Designing a minibinder for a Papilionoidea polymerase

A tyrosine on a helix, with leucine and valine side chains nearby, marks the site considered here on the RNA-directed DNA polymerase from Papilionoidea. The binder is a helical protein of 94 residues whose second helix lies along this surface. All structures here are modelled, and every verdict on binding is a computer's judgment of the predicted interface, not a measurement.

Target sequence: MAETPADFPVDVDLIASATKRDRTLSRVSHYVLSGWPDRVTDSELRPYWLHRSELSFHEECILFGCRVVVPPSLREPCLGALHKTHAGVVQTNALARSYVWWPQLNHDI

Starting binder: MSERERRRLRRALRELDRAMDDIEERIRQYRRNGPADDPETRARIIILRLIYSTASIHYRRLRRLEANGESDDPLAAAMRELARRIRRALRELA

Predicted structure:
């Protein structure tokens, strides 16, 4: 079966790679696939555990509903970008809220 | 994919279609005014790449659901069109 537009560029691979390398998100992906414990004490895991019913794992990325969870290493470039789109801040934030997520995203914006 | 998830994704697509019209107009303005390597342009590229990644994930999910039927799922077609618009925008910013 031919895979024409299914081979979209590189950026999925970047998120997937950063997710694997991140200590917290690699643990989150394990819990998403294998099941969550009744409690977590690790403060880095707690925001993900609170939303555990909304998390899934597809294409080596973690999803929150329909939005991709952005690994920590990619958040600062994303925040910088959101702040620099001066006249388009409302439109850019709407796009981000439709497709990307991480704990405290709204607070960080 | 559940019907609830499909409804959420359709709503997100409609919101994005409206926002893409504005983004494409701003890209045309940047091209006319010439700053090829300014921080705002680089920031827009980063955001478009993140959104493109999410759209690509959902397109692949929808294609997996269609694999046995060769269905023309309207949602998959809409995601493909969105991905094309974003790819074009990224090329125009490069």
């Amino acid at each position: 079966m031919a895979e024409t537009p299914a081979d979209f560029p590189v950026d999925v691979d970047l998120i997937a790679s950063a997710t694997k390398r991140d200590r917290t998100l690699s643990r989150v992906s394990h819990y998403v696939l294998s099941g969550w414990p009744d409690r977590v004490t690790d403060s880095e895991l707690r925001p993900y555990w609170l939303h555990r019913s909304e998390l899934s794992f597809h294409e080596e990325c973690i999803l929150f509903g329909c939005r991709v969870v952005v690994p920590p290493s990619l958040r600062e470039p994303c925040l910088g970008a959101l702040h620099k789109t001066h006249a388009g801040v409302v439109q850019t934030n709407a796009l981000a809220r439709s497709y990307v997520w991480w704990p405290q995203l709204n607070h960080d914006i | 994919m559940s019907e609830r998830e499909r409804r959420r994704l359709r709503r997100a697509l409609r919101e994005l279609d409206r926002a893409m019209d504005d983004i494409e107009e701003r890209i045309r303005q940047y091209r006319r005014n010439g700053p090829a390597d300014d921080p705002e342009t680089r920031a827009r590229i980063i955001i478009l790449r993140l959104i493109y990644s999410t759209a690509s994930i959902h397109y692949r999910r929808l294609r997996r659901l269609e694999a046995n039927g060769e269905s023309d799922d309207p949602l998959a077609a809409a995601m493909r069109e969105l991905a094309r618009r974003i790819r074009r925008a990224l090329r125009e910013l490069a």

Each trial changes binder residues in the current lead, the best design so far, and is judged against it.

Trial 1. What do I51K, R60E and R61N do together? Binder I51 rests on target L95 and Y99, R60 on target E59, and R61 on target H58 and L63.

Result: The set is predicted to be harmful, and the binder cannot be placed reliably. A charge in a nonpolar patch, repulsion from target E59 or the loss of arginine's reach could each contribute.

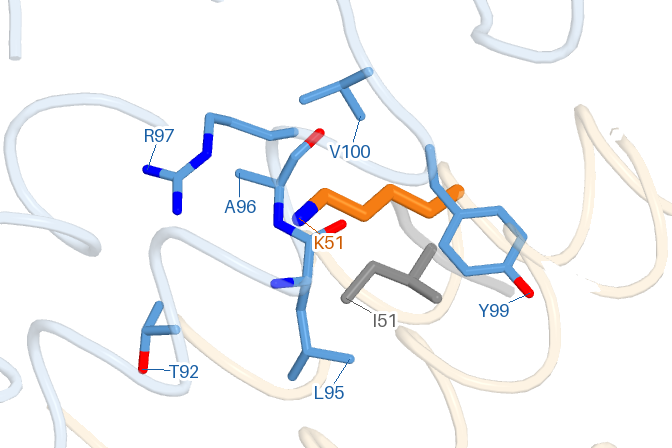
I51K laid onto the earlier pose, with the old side chain gray, the new one orange, and target residues including L95 and Y99 blue. In every panel, a dashed line is a polar contact in that particular model; the text goes by what most predictions agree on, which may be fewer bonds.

Trial 2. What happens with L13F, where the binder's leucine only grazes target Y99?

Result: It is predicted to be harmless, but is not kept. The phenylalanine finds no lasting partner, suggesting a peripheral position.

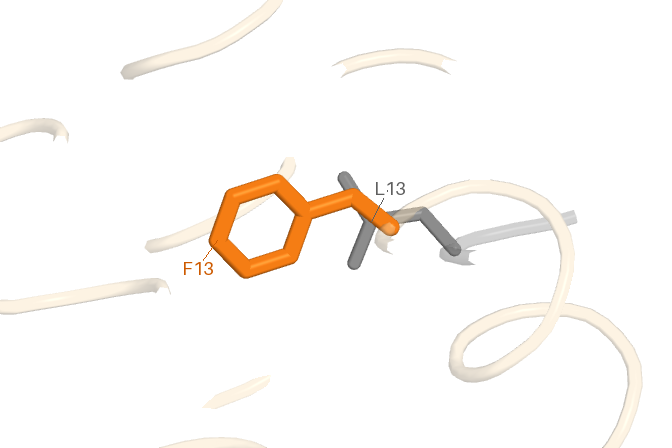
L13F, with the old binder laid onto the new pose and no target residue near enough to draw.

Trial 3. What if L13F comes with S53F and R61Q? Binder S53 sits against target D11 and V12, while L13 and R61 start with the contacts described above.

Result: This variant is predicted to bind far worse, with no dependable placement. Since L13F alone is tolerated, suspicion falls on the other two changes.

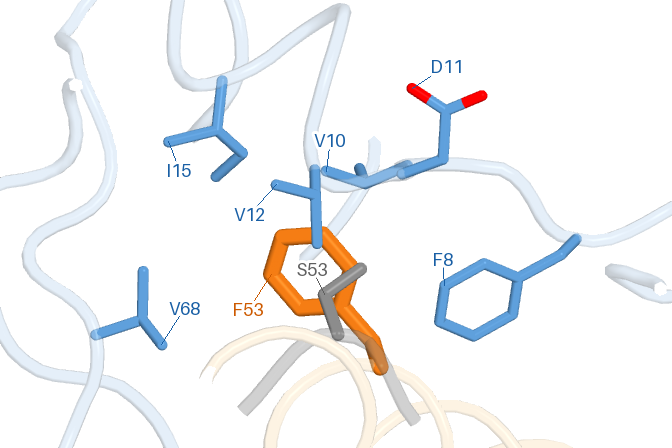
S53F beside target V10, D11 and V12.

Trial 4. How does R61Q fare alone, replacing the arginine that lies along target H58 and L63?

Result: It is predicted to destabilize the complex greatly, leaving the binding position uncertain. Arginine's length or its charge, near target E59, probably matters. This change could suffice to explain trial 3, so the effect of S53F remains unknown.

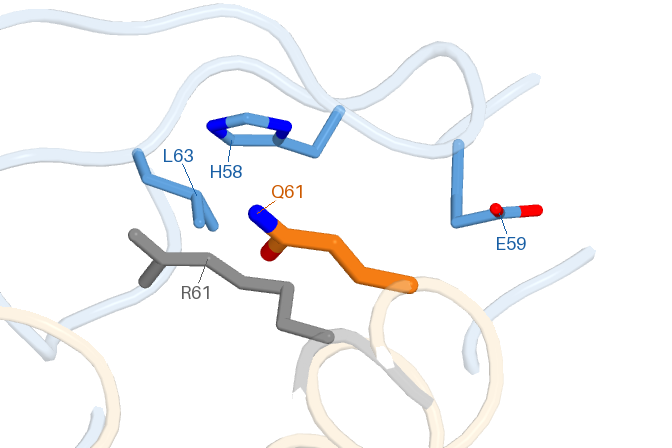
R61Q with target H58, E59 and L63.

Trial 5. What comes of R26L, at a first-helix arginine that brushes target G88?

Result: Predicted binding stays level, and the starting design remains the current lead. Leucine makes no consistent contact, so this position seems to contribute little.

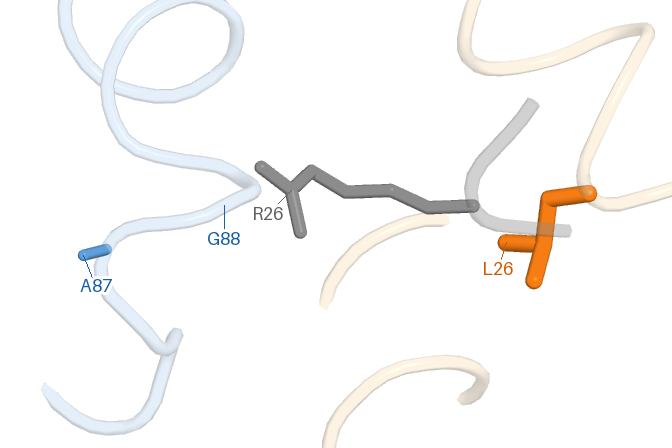
R26L near target A87 and G88.

Trial 6. What follows from A43I, S53H and A83F? Binder A43 touches target A81, S53 touches target D11 and V12, and A83 touches target F8.

Result: The trio is predicted to be harmful and yields no trustworthy pose. Each change enlarges a small contact residue, so crowding is plausible, though its location is unclear.

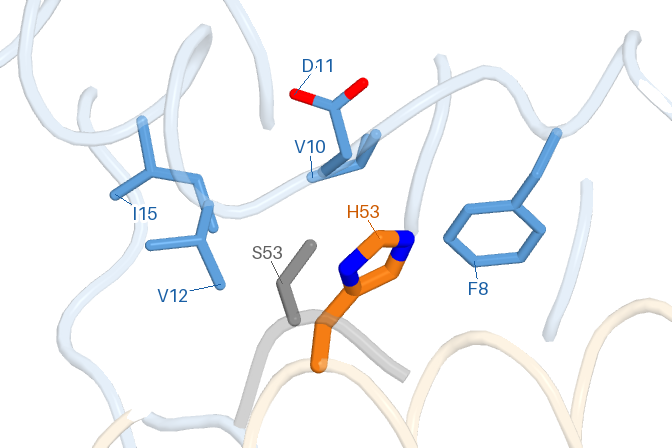
S53H among target F8, D11 and V12.

Trial 7. How do A43M and I51F perform, replacing the alanine against target A81 and the isoleucine against target L95 and Y99?

Result: The design is predicted to bind worse, and its placement is doubtful. Both new residues are nonpolar, so size or shape is the likelier problem.

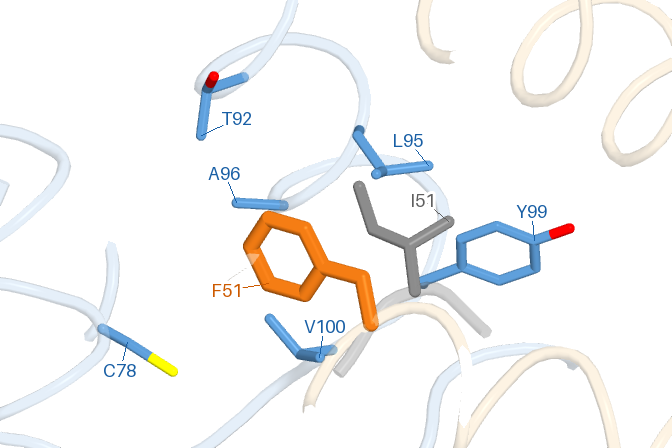
I51F facing target T92, L95, A96 and Y99.

Trial 8. What is the effect of I57A with R60N? Binder I57 nestles among target V12, E59, C61, L63 and V68, and binder R60 leans on target E59.

Result: Severe destabilization is predicted, with no reliable pose. Alanine probably leaves a largely nonpolar pocket unfilled, although R60N may share the blame.

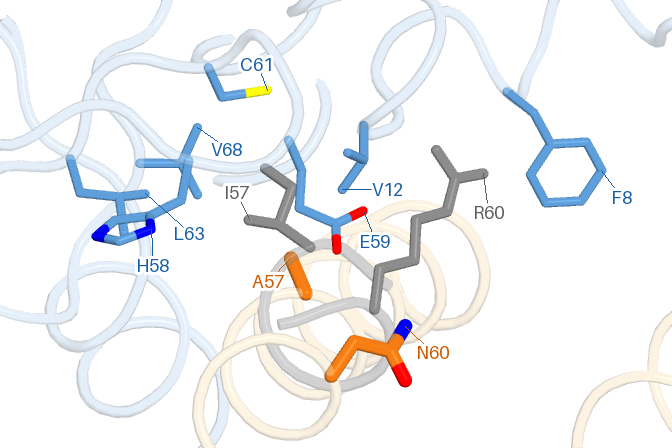
I57A and R60N with target V12, E59, C61, L63 and V68.

Trial 9. What about T54N and S56T? Binder T54 touches target V68 and Y99 and hydrogen-bonds to that tyrosine's backbone, while binder S56 touches target F8.

Result: The pair is predicted to be helpful and enters the current lead. N54 hydrogen-bonds to the backbones of target C66 and Y99, and T56 meets target V12. An amide bridging two backbone sites and an extra methyl group against valine are both plausible gains.

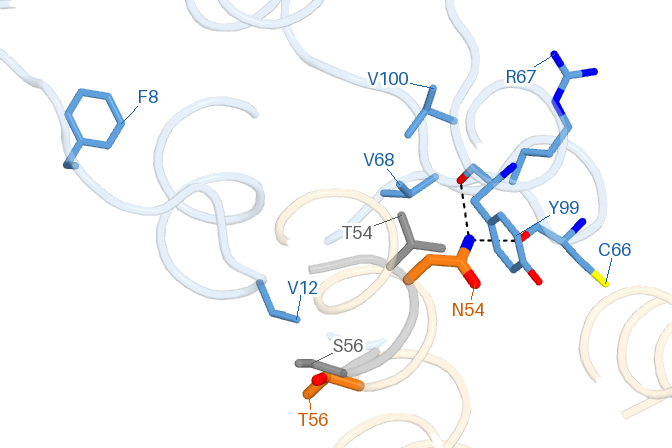
T54N and S56T with target F8, V12, C66 and Y99.

Trial 10. What does R49Q do? Binder R49 forms a salt bridge with target D11 in the starting model, but has no stable partner in the current lead.

Result: The variant is predicted to bind far better and becomes the current lead. Q49 only skims target F8, P9 and V10, which hardly explains the gain. The binder also shifts, bringing its third-helix L82, R85 and I86 onto target Y99 while first-helix contacts fall away. Removing a long, unpaired charge may permit this seating.

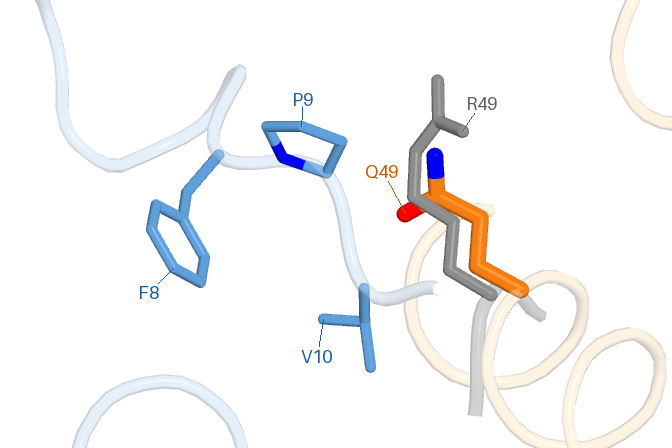
R49Q beside target F8, P9 and V10.

Trial 11. Does I46L matter, where the binder's isoleucine now rests on target A81?

Result: The swap is predicted to be neutral and is not adopted. Leucine meets target C78 and L82 instead, apparently an even trade of nonpolar contacts.

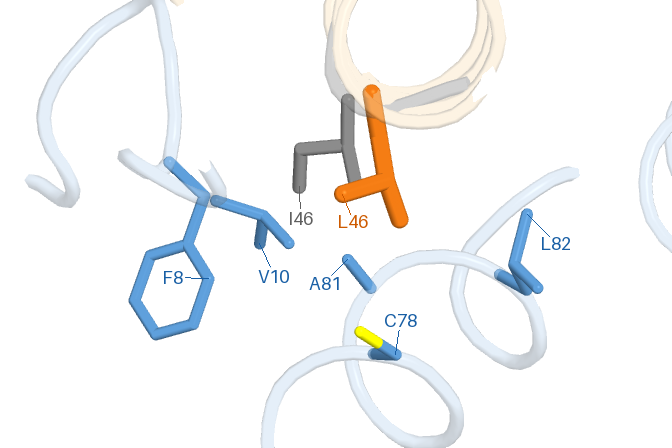
I46L with target C78, A81 and L82.

Trial 12. What do P39E, R42Q and R88E bring? Binder P39 grazes target K84 and T85, R42 lies near the like charge of that lysine, and R88 has no regular partner.

Result: They are predicted to be harmless, and the current lead stands. E39 hydrogen-bonds to target H86 and the like-charge pairing disappears, but binder R85 and I86 leave target Y99. Gains and losses may cancel.

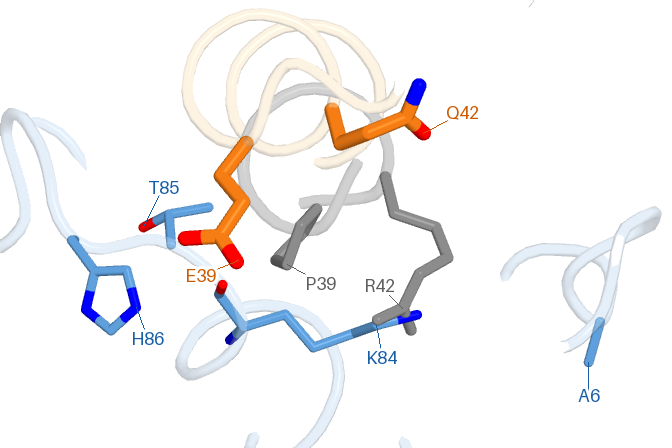
P39E and R42Q near target K84, T85 and H86.

Trial 13. How does the complex respond to N54Q, R64A and L93A? Binder N54 bonds to the backbones of target C66 and Y99, R64 forms a salt bridge with target E59, and L93 touches target L95.

Result: The changes are predicted to destabilize it. The binder shifts, Q54 bonds to the backbone of target A96 instead, and both alanines make only faint contact. Losing the asparagine's bonds, the salt bridge or the leucine's packing could each be costly.

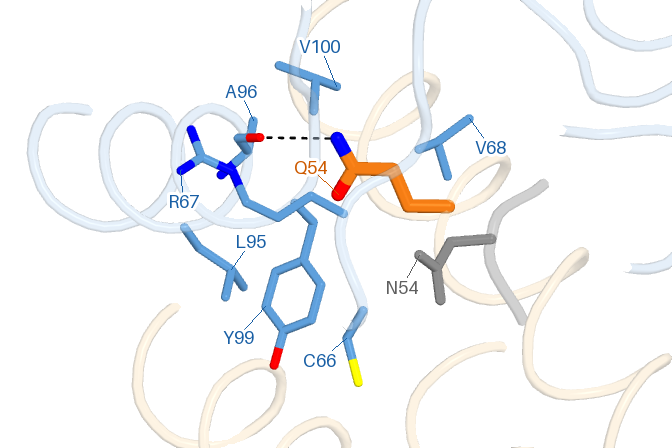
N54Q with target C66, A96, Y99 and V100.

Trial 14. What happens with I86M, E92V and L93E in the third helix? Binder I86 touches target Y99, the backbone of E92 hydrogen-bonds to target Q91, and L93 touches target L95.

Result: Together they are predicted to stabilize the complex, and they join the current lead. In a shifted pose, M86 lies on target L95 and V92 brushes target Q91. Binder E93 hydrogen-bonds to the backbones of target V90, Q91 and T92, and to that threonine's side chain. These residues begin a helix, whose free backbone NH groups suit a carboxylate. Such capping may explain the gain, though L93E is not tested alone.

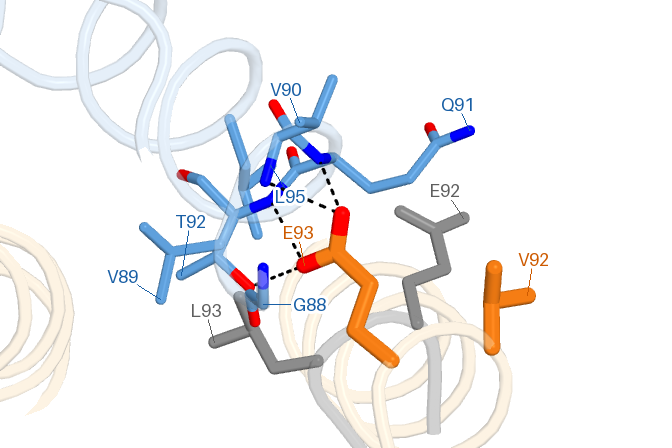
L93E and E92V with target V90, Q91, T92 and L95.

Trial 15. What does L50A do, where the binder's leucine sits among target V10, C78, L82 and V100?

Result: Worse binding is predicted, and the change is dropped. Alanine scarcely reaches the two valines and loses the other partners, probably leaving a hydrophobic hollow unfilled.

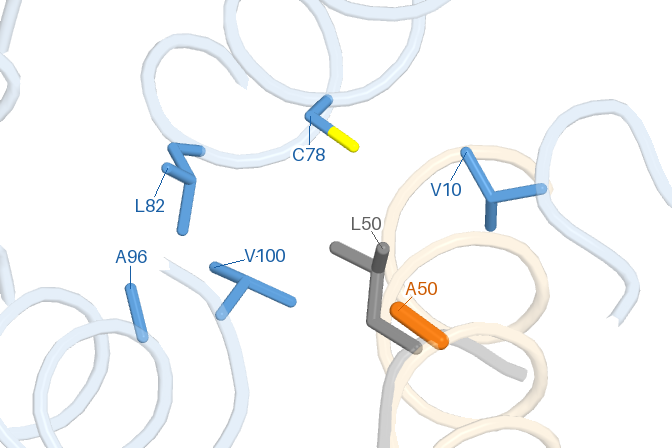
L50A among target V10, C78, L82 and V100.

Trial 16. How do R44K and R85N fare? Binder R44 hydrogen-bonds to the backbone of target A87 and touches target V89, while binder R85 lies on target L95.

Result: The pair is predicted to be harmless and is not carried forward. Both packing contacts survive. The bond to target A87 is lost, perhaps offset by a new one from binder Q49 to the backbone of target D7.

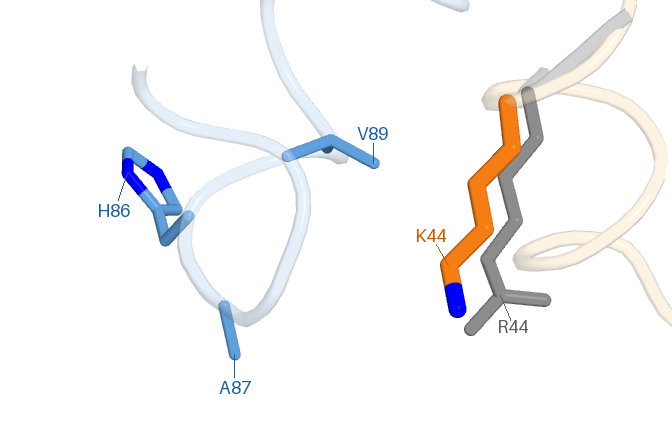
R44K near target H86, A87 and V89.

Trial 17. What comes of A78E with R88E? Binder A78 lightly touches target C66, and binder R88 has no persistent contact.

Result: Predicted binding is about the same, so the current lead stays. E78 hydrogen-bonds to target Y99, which may only repay the cost of drawing a charge away from water.

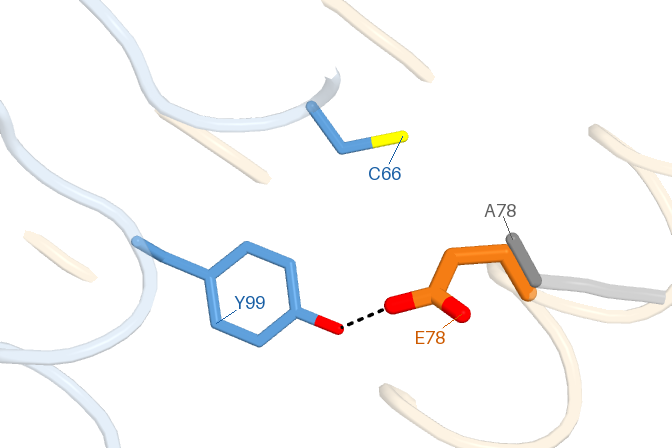
A78E with target C66 and Y99.

The best design overall comes from trial 14 and carries R49Q, T54N, S56T, I86M, E92V and L93E. Its interface is modelled with confidence, and it is predicted to bind far better than the start.

Final binder: MSERERRRLRRALRELDRAMDDIEERIRQYRRNGPADDPETRARIIILQLIYSNATIHYRRLRRLEANGESDDPLAAAMRELARRMRRALRVEA

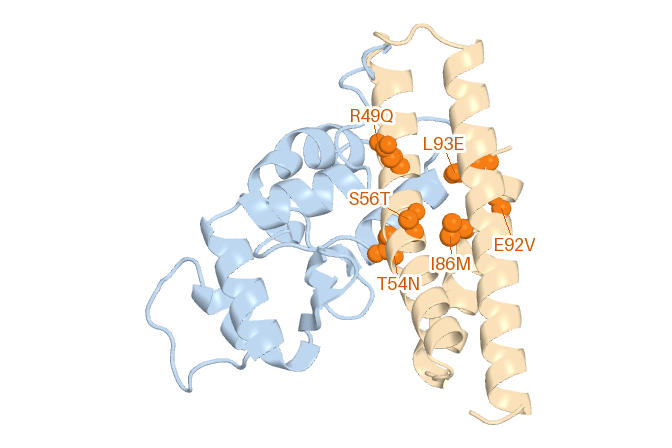
The final complex, with the target pale blue, the binder pale orange, and side chains that differ from the start as orange spheres.

For this target, the predictions favor a second helix with branched nonpolar residues at its center: binder L50 against target C78 and L82, I51 against target L95, and I57 among target V12, L63 and V68. Only L50 is tested alone. Around this core they favor arginine at binder position 61 and glutamine over arginine at 49, each supported by a single change.

Grouped changes point to asparagine at binder position 54 for backbone hydrogen bonds, threonine at 56, arginine at 64 opposite target E59, methionine at 86 on target L95, and glutamate at 93 to cap a target helix. The predictions discourage shortening binder L50 or R61 and, less certainly, shrinking I57, enlarging A43 or S53, or placing a charge or an aromatic ring at 51. Extra hydrogen bonds at the rim bring no clear predicted gain.